Engineer: This site, on an XRE family transcriptional regulator from Micromonosporaceae, mixes hydrophobic side chains with charges of both signs, and a binder has to accommodate them all.

The target is: MRAGVVLRPERFDEVTRIMGCTSEAARARLLGVDPKTIYRARHGILGEEFIAKVIDAMRANEPVLNAAGIDVDFEEVFEVGEKPAA

The starting minibinder, 94 residues long, is: PRRRRRRRFRFRSGREFQRQLIIELMRLGVEFGRRFPRGHRDEEVLRVRRRAGEGLRELESIDLERIDPEEPRELQRRLERLMEEMERILERAQ

In silico complex, binder last:
Amino acid sequence: MRAGVVLRPERFDEVTRIMGCTSEAARARLLGVDPKTIYRARHGILGEEFIAKVIDAMRANEPVLNAAGIDVDFEEVFEVGEKPAA
Amino acid sequence: PRRRRRRRFRFRSGREFQRQLIIELMRLGVEFGRRFPRGHRDEEVLRVRRRAGEGLRELESIDLERIDPEEPRELQRRLERLMEEMERILERAQ
Repeated sequence: MRAGVVLRPERFDEVTRIMGCTSEAARARLLGVDPKTIYRARHGILGEEFIAKVIDAMRANEPVLNAAGIDVDFEEVFEVGEKPAA
Repeated sequence: PRRRRRRRFRFRSGREFQRQLIIELMRLGVEFGRRFPRGHRDEEVLRVRRRAGEGLRELESIDLERIDPEEPRELQRRLERLMEEMERILERAQ
């Protein structure tokens, strides 16, 4: 196990739901990624490109997020957690 | 207008040290990648980007239970200087 940036799954689910996603397929379309990319991210396999796509999507939907009391911020959907050593 | 808290970290534990530096370095790495796409040719940008990647890997690989207590302080200082350099480069590019 090593430290690293991981997705906050409940926050990611809620934030993307507010942005109009009700399925992983919808989340993949919103983010412009393959559904497998989201699967890997949920299992701790993610990097700068995925993080950037999530933040970009949040920025593009900032009004609806702000109306729900959510600021566009890294720590809203990401945190440091434990990852399997690769 | 620049009189703000700089990236000065005061850590209460080694875990907090690792956590905070990983988060801040990743934030800057994401912004660098957005501002300077991979085809970017500025030597300063390329060097700093490489150093940031190396720093992140070093942070992620740290075994806090086996490291000399003085190692985190030196690593912290080195990474803080790197992050200040990254911030200056981003500010110039605005």

Analyst: Every structure and binding effect here is computed, not measured. Each step makes replacements in the parent, the best binder so far, and is compared with it.

Engineer: Glutamate in place of Arg57: keep or toss, binding-wise?

Analyst: Keep; predicted binding improves, making this the parent. Arg57, on the binder's second helix, has no steady target contact, while glutamate grazes the target's Arg2. Reversing the charge near that arginine probably helps.

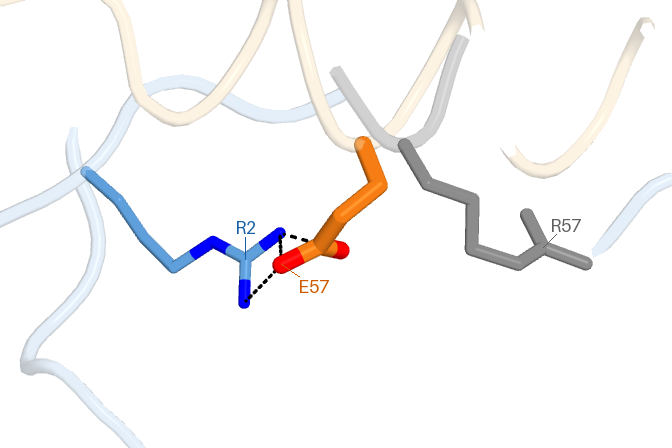
Glutamate (new, orange) in place of Arg57 (old, gray), near the target's Arg2 (blue). Only one of the repeated predictions is pictured each time, with dashes for its possible hydrogen bonds; the description keeps to bonds found in a majority of the models.

Engineer: Which direction does binding move with isoleucine in place of Glu60?

Analyst: Sharply downward, in the prediction, with no reliable bound arrangement. Glu60, also on the second helix, forms a salt bridge with the target's Arg2, lies against Ala3 and Gly4, and bonds backbone to backbone with Ala3. Isoleucine offers the arginine no polar partner, which may matter.

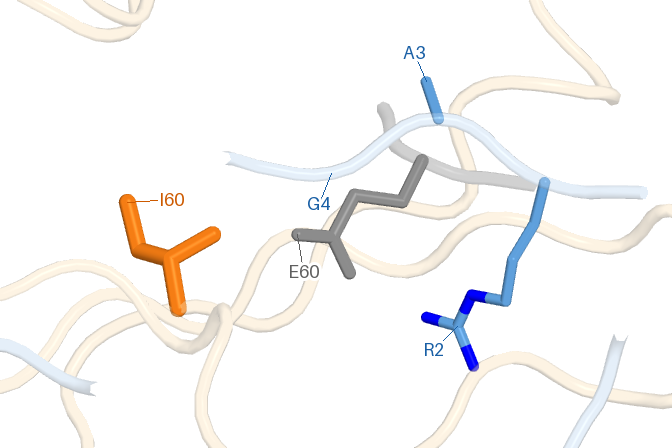
Isoleucine in place of Glu60, overlaid on the parent's pose by the target's Arg2, Ala3 and Gly4.

Engineer: Classify the effect of histidine in place of Arg27.

Analyst: Predicted binding is greatly decreased. From the first helix, Arg27 pairs with the target's Asp73 and rests on Phe74. Histidine loses the pairing and only brushes the ring, likely being too short and mostly uncharged.

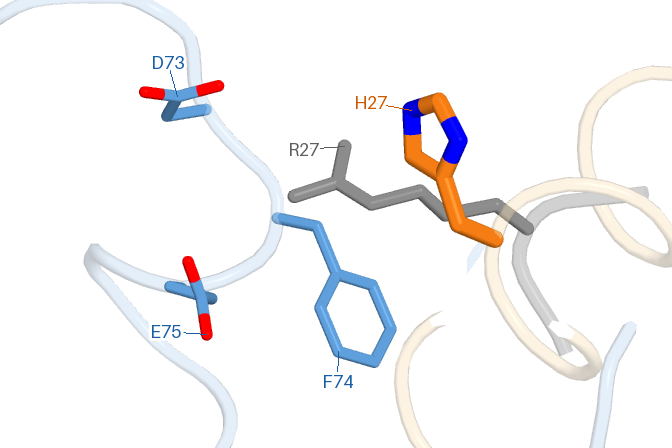
Histidine in place of Arg27, with the target's Asp73, Phe74 and Glu75.

Engineer: Glutamate in place of Ile23: keep or toss?

Analyst: Toss; modelled binding worsens greatly, and no convincing complex emerges. Ile23, on the first helix, sits against the target's Phe74, Glu75 and Val80. Glutamate would presumably bury a charge on a greasy patch beside another acid.

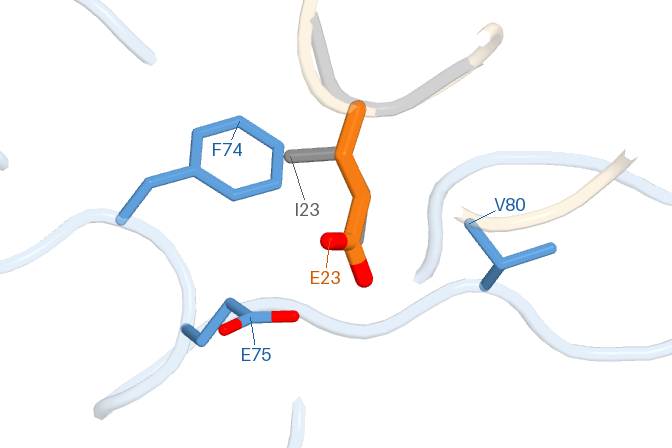
Glutamate in place of Ile23, overlaid on the parent's pose by the target's Phe74, Glu75 and Val80.

Engineer: Which way does binding go with leucine in place of Ile23 and alanine in place of Arg49?

Analyst: Downward, as predicted. Leucine holds the target's Phe74 and Val80 but loses Glu75, and the binder's Arg27 leaves Phe74. On the second helix, alanine gives up a faint touch on the target's Glu48. Either replacement could be responsible.

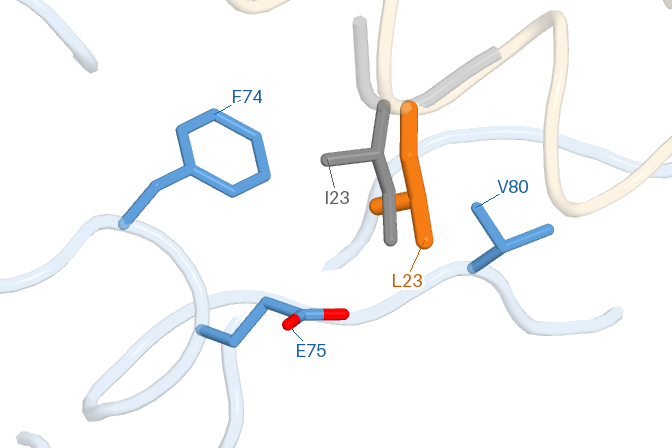
Leucine in place of Ile23, with the target's Phe74, Glu75 and Val80.

Engineer: How would you classify tyrosine in place of Glu60?

Analyst: Expected binding is greatly decreased, with no dependable placement. Tyrosine cannot reproduce the salt bridge to the target's Arg2, and its ring may fit poorly against that strand.

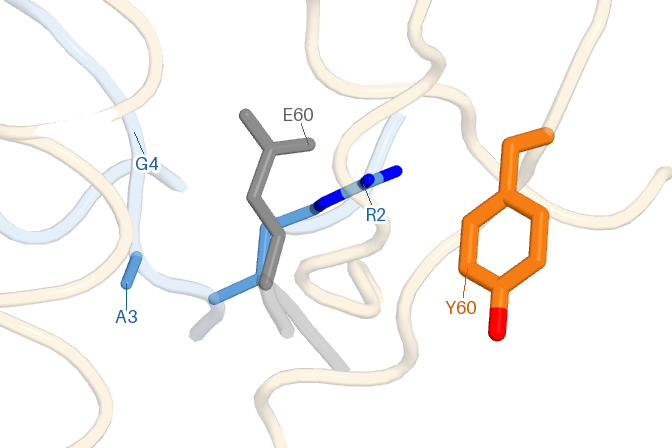
Tyrosine in place of Glu60, overlaid on the parent's pose by the target's Arg2, Ala3 and Gly4.

Engineer: Keep or toss tyrosine in place of Val30?

Analyst: Toss; predicted binding falls steeply, and the binder finds no settled position. Val30, on the first helix, nestles against the target's Glu48, Ile51 and Ala52, probably leaving no room for a ring.

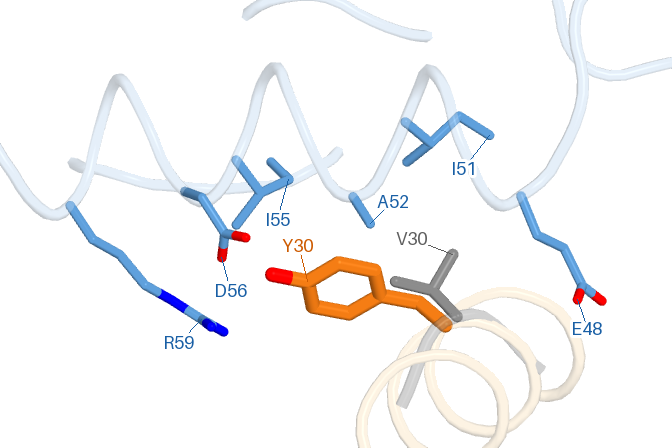
Tyrosine in place of Val30, overlaid on the parent's pose by the target's Glu48, Ile51 and Ala52.

Engineer: Where does binding move with glutamine in place of Glu60?

Analyst: Upward, in the model, so this becomes the parent. A hydrogen bond to the target's Arg2 replaces the salt bridge, and the backbone bond to Ala3 stays. The binder's Ile22 gains contact with Ala3, while Ile23 loses the target's Glu75. Apparently a slender polar side chain suits this position without needing a charge.

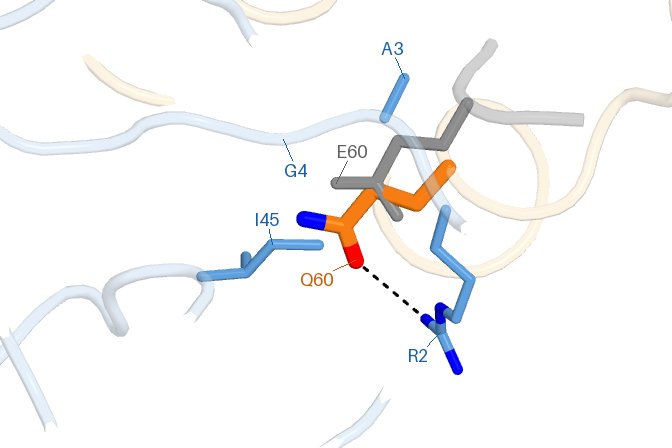
Glutamine in place of Glu60, with the target's Arg2, Ala3, Gly4 and Ile45.

Engineer: Classify proline in place of Gly29.

Analyst: Computed binding is greatly decreased, with no trustworthy complex. Gly29 only skims the target's Glu48, but it lies within the first helix, which proline likely distorts because it cannot donate a backbone hydrogen bond.

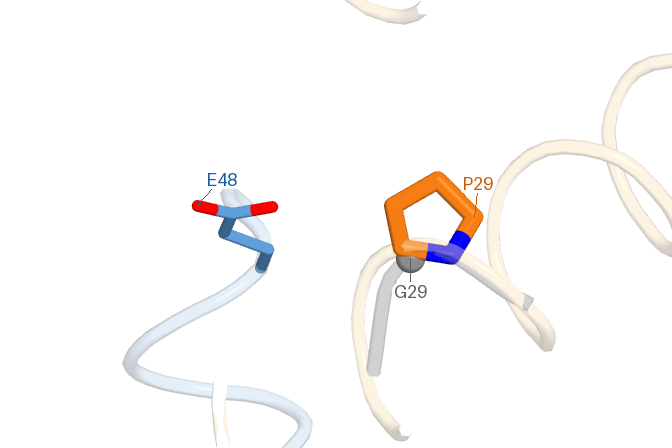
Proline in place of Gly29, near the target's Glu48.

Engineer: Tyrosine in place of Arg49: keep or toss?

Analyst: Either; predicted binding is about the same, so the parent stays. Arg49 now forms a salt bridge with the target's Glu48. Tyrosine hydrogen-bonds to that glutamate and leans on it, seemingly an even trade.

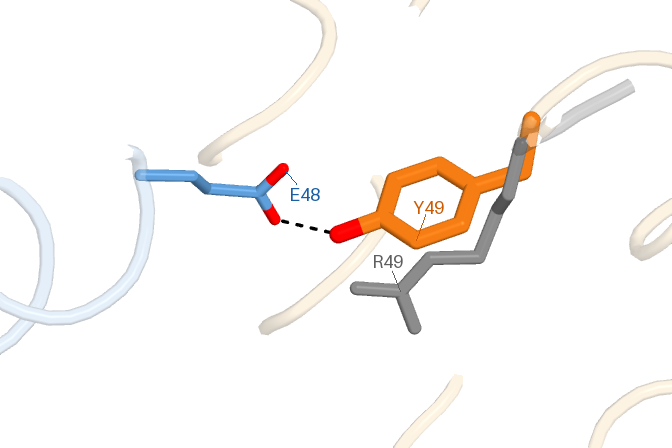
Tyrosine in place of Arg49, with the target's Glu48.

Engineer: Which direction does binding take with lysine in place of Arg27 and aspartate in place of Glu87?

Analyst: Upward, by prediction, and both enter the parent. Lysine stays on the target's Phe74 but drops arginine's current salt bridge to Glu75, which the binder's Ile23 touches again. Position 87, on the third helix, has no steady target contact either way. The contacts don't clearly explain the gain, and neither replacement can be credited alone.

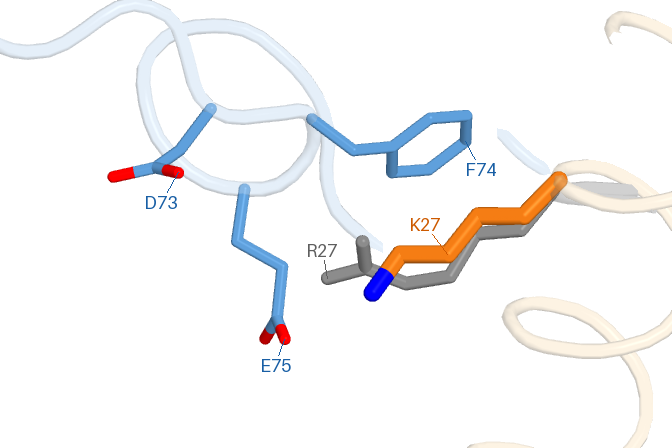
Lysine in place of Arg27, with the target's Asp73, Phe74 and Glu75.

Engineer: Classify phenylalanine in place of Gln18 together with isoleucine in place of Gln60.

Analyst: Modelled binding is greatly decreased, leaving no credible pose. Both glutamines contact the target's Ala3, Gln18 from the first helix, and Gln60 also bonds to Arg2. Isoleucine at 60 is damaging alone in an earlier parent, so phenylalanine's share is unknown.

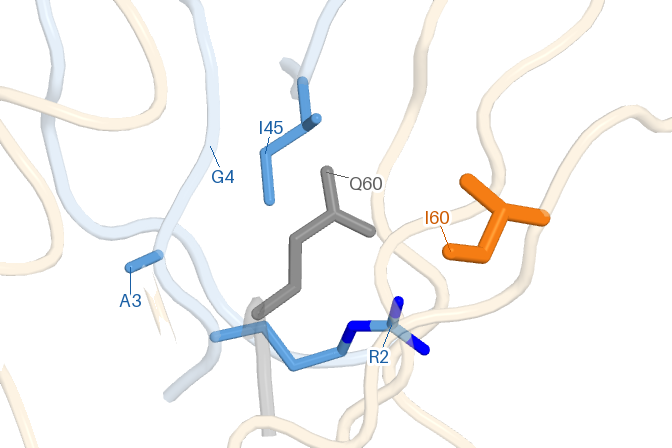
Isoleucine in place of Gln60, overlaid on the parent's pose by the target's Arg2, Ala3 and Gly4.

Engineer: Aspartate in place of Ser61: keep or toss?

Analyst: Either; expected binding hardly changes, and the parent stands. Serine barely reaches the target's Arg2, whereas aspartate forms a salt bridge and the neighboring Gln60 settles against that arginine. With the binder's Glu57 and Gln60 already nearby, another partner may be redundant.

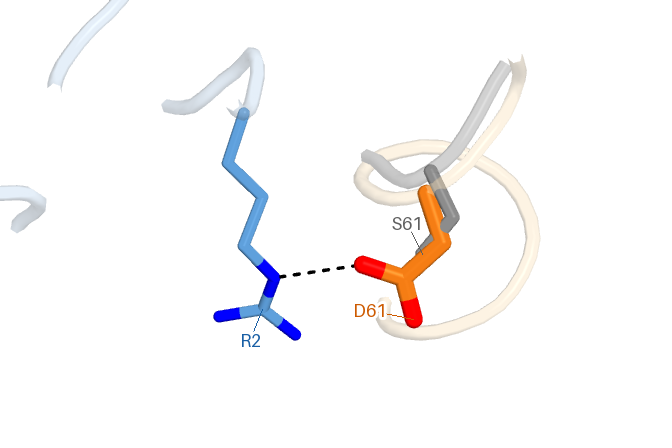
Aspartate in place of Ser61, with the target's Arg2.

Engineer: Which way does binding move with glutamate in place of Lys27?

Analyst: Downward, in the prediction. Glutamate still rests on the target's Phe74 but brings a negative charge close to Asp73, so repulsion is the likely cost.

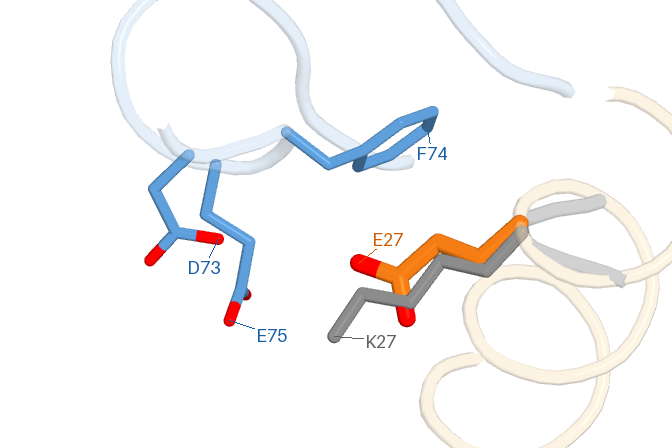
Glutamate in place of Lys27, with the target's Asp73, Phe74 and Glu75.

Engineer: Classify alanine in place of Ile23 with leucine in place of Met26.

Analyst: Predicted binding is greatly decreased. Alanine scarcely reaches the target's Phe74 and Val80, while leucine, a turn along the helix, retains methionine's contacts with Val5, Glu48, Ile51 and Phe74. The target's Glu75 switches partners from the binder's Arg19 to Lys27, and Arg19 bonds to the target's backbone at Val80. Lost packing at 23 is a plausible cause, though it isn't isolated.

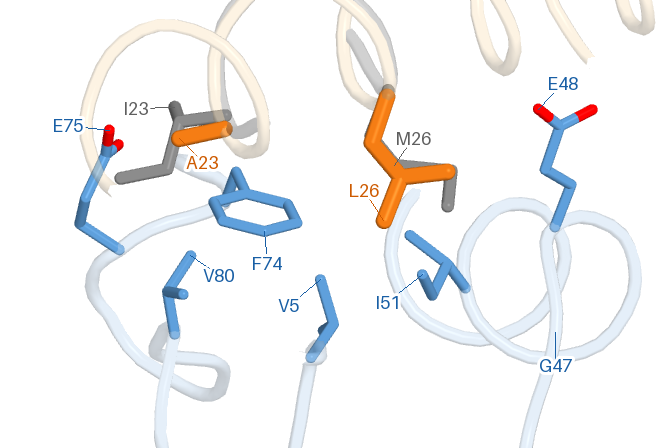
Leucine in place of Met26 and alanine in place of Ile23, with the target's Val5, Ile51, Phe74 and Val80.

Engineer: Keep or toss alanine in place of Gly14?

Analyst: Either; computed binding is essentially unaffected, so glycine stays. Neither residue steadily contacts the target from this spot on the first helix. The binder's Ile23 loses its touch on the target's Glu75, at no evident cost.

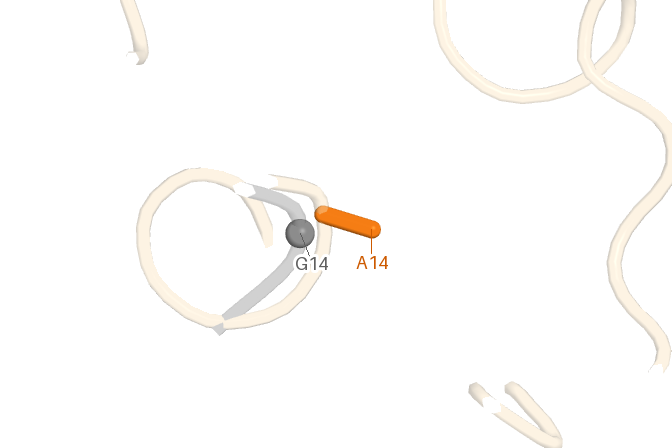
Alanine in place of Gly14, with no target residue close enough to draw.

Engineer: Where does binding go with tyrosine in place of both Ile23 and Glu57?

Analyst: Far downward, as modelled. Tyr23 keeps the target's Phe74 and Val80 and hydrogen-bonds to Glu75, but Tyr57 forfeits the salt bridge Glu57 now makes with the target's Arg2. The binder's Arg19 and Arg49 lose their salt bridges too, and its Ile22 leaves the target's Val80. Crowding at 23, lost charge at 57, or both could be responsible.

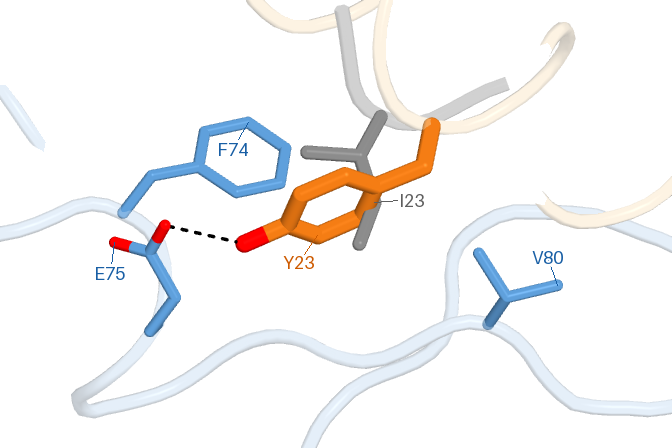
Tyrosine in place of Ile23, with the target's Phe74, Glu75 and Val80.

Engineer: Classify glutamate in place of Arg50.

Analyst: Predicted binding is about unchanged, and the parent remains. Neither side chain holds a target contact from this second-helix position, which probably explains the indifference to charge.

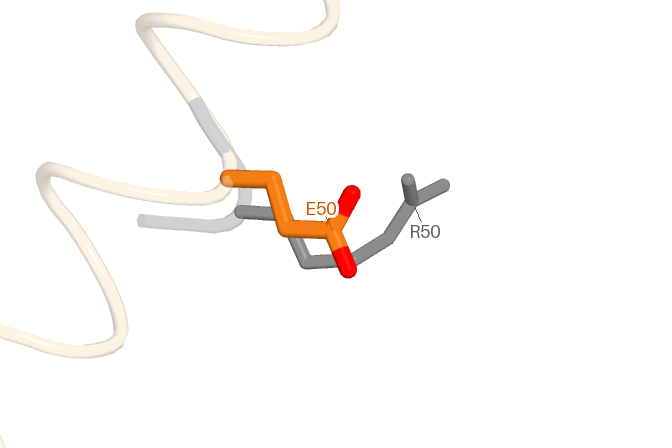
Glutamate in place of Arg50, with no target residue close enough to draw.

Engineer: Phenylalanine in place of Gln60: keep or toss?

Analyst: Toss; expected binding worsens. Phenylalanine retains the backbone bond to the target's Ala3 and lies against Ala3 and Gly4, but the hydrogen bond to Arg2 goes, and the binder's Ile22 leaves Ala3. Packing seems a poor substitute for that polar link. The contacts don't explain why phenylalanine holds a pose when tyrosine and isoleucine do not.

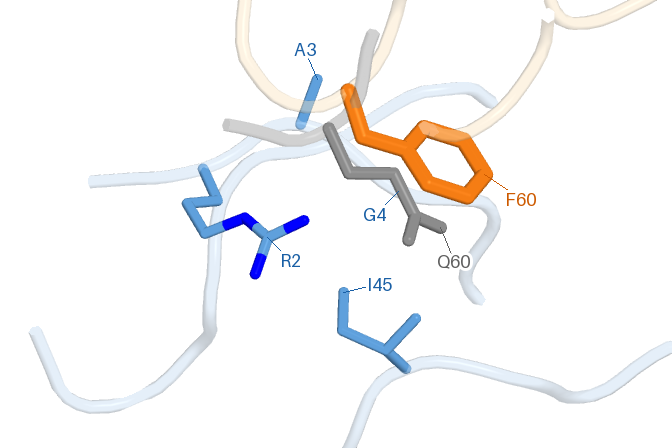
Phenylalanine in place of Gln60, with the target's Arg2, Ala3, Gly4 and Ile45.

Engineer: Which design comes out best overall?

Analyst: The one carrying Lys27, Glu57, Gln60 and Asp87. It is predicted to bind far better than the start, with a confidently modelled interface.

Its sequence is: PRRRRRRRFRFRSGREFQRQLIIELMKLGVEFGRRFPRGHRDEEVLRVRRRAGEGLEELQSIDLERIDPEEPRELQRRLERLMEEMDRILERAQ

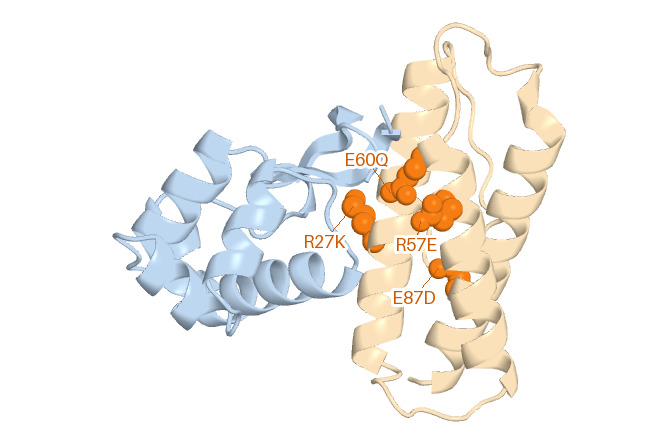
The whole final complex, with the target pale blue, the binder pale orange and side chains that differ from the start as orange spheres.

Engineer: What does this target want from a binder?

Analyst: The predictions favor an unbroken first helix laying Ile22, Ile23, Met26 and Val30 across the target's Ala3, Val5, Ile51, Ala52, Phe74 and Val80. Isoleucine fares best at 23, and compact valine beats tyrosine at 30. Position 27 seems to want a long, positive side chain that covers the target's Phe74 beside its acids. The binder's Arg19 and Arg34 pair with the target's Glu75 and Asp56, though neither is varied.

On the second helix, the predictions favor an acid at 57 and glutamine at 60, both engaging the target's Arg2, with a backbone bond from 60 to Ala3. Binder positions 14, 49, 50 and 61 tolerate the single replacements tried. The predictions argue against an acid at 23 or 27, histidine at 27, proline at 29, a large ring at 30, and hydrophobic or aromatic side chains at 60.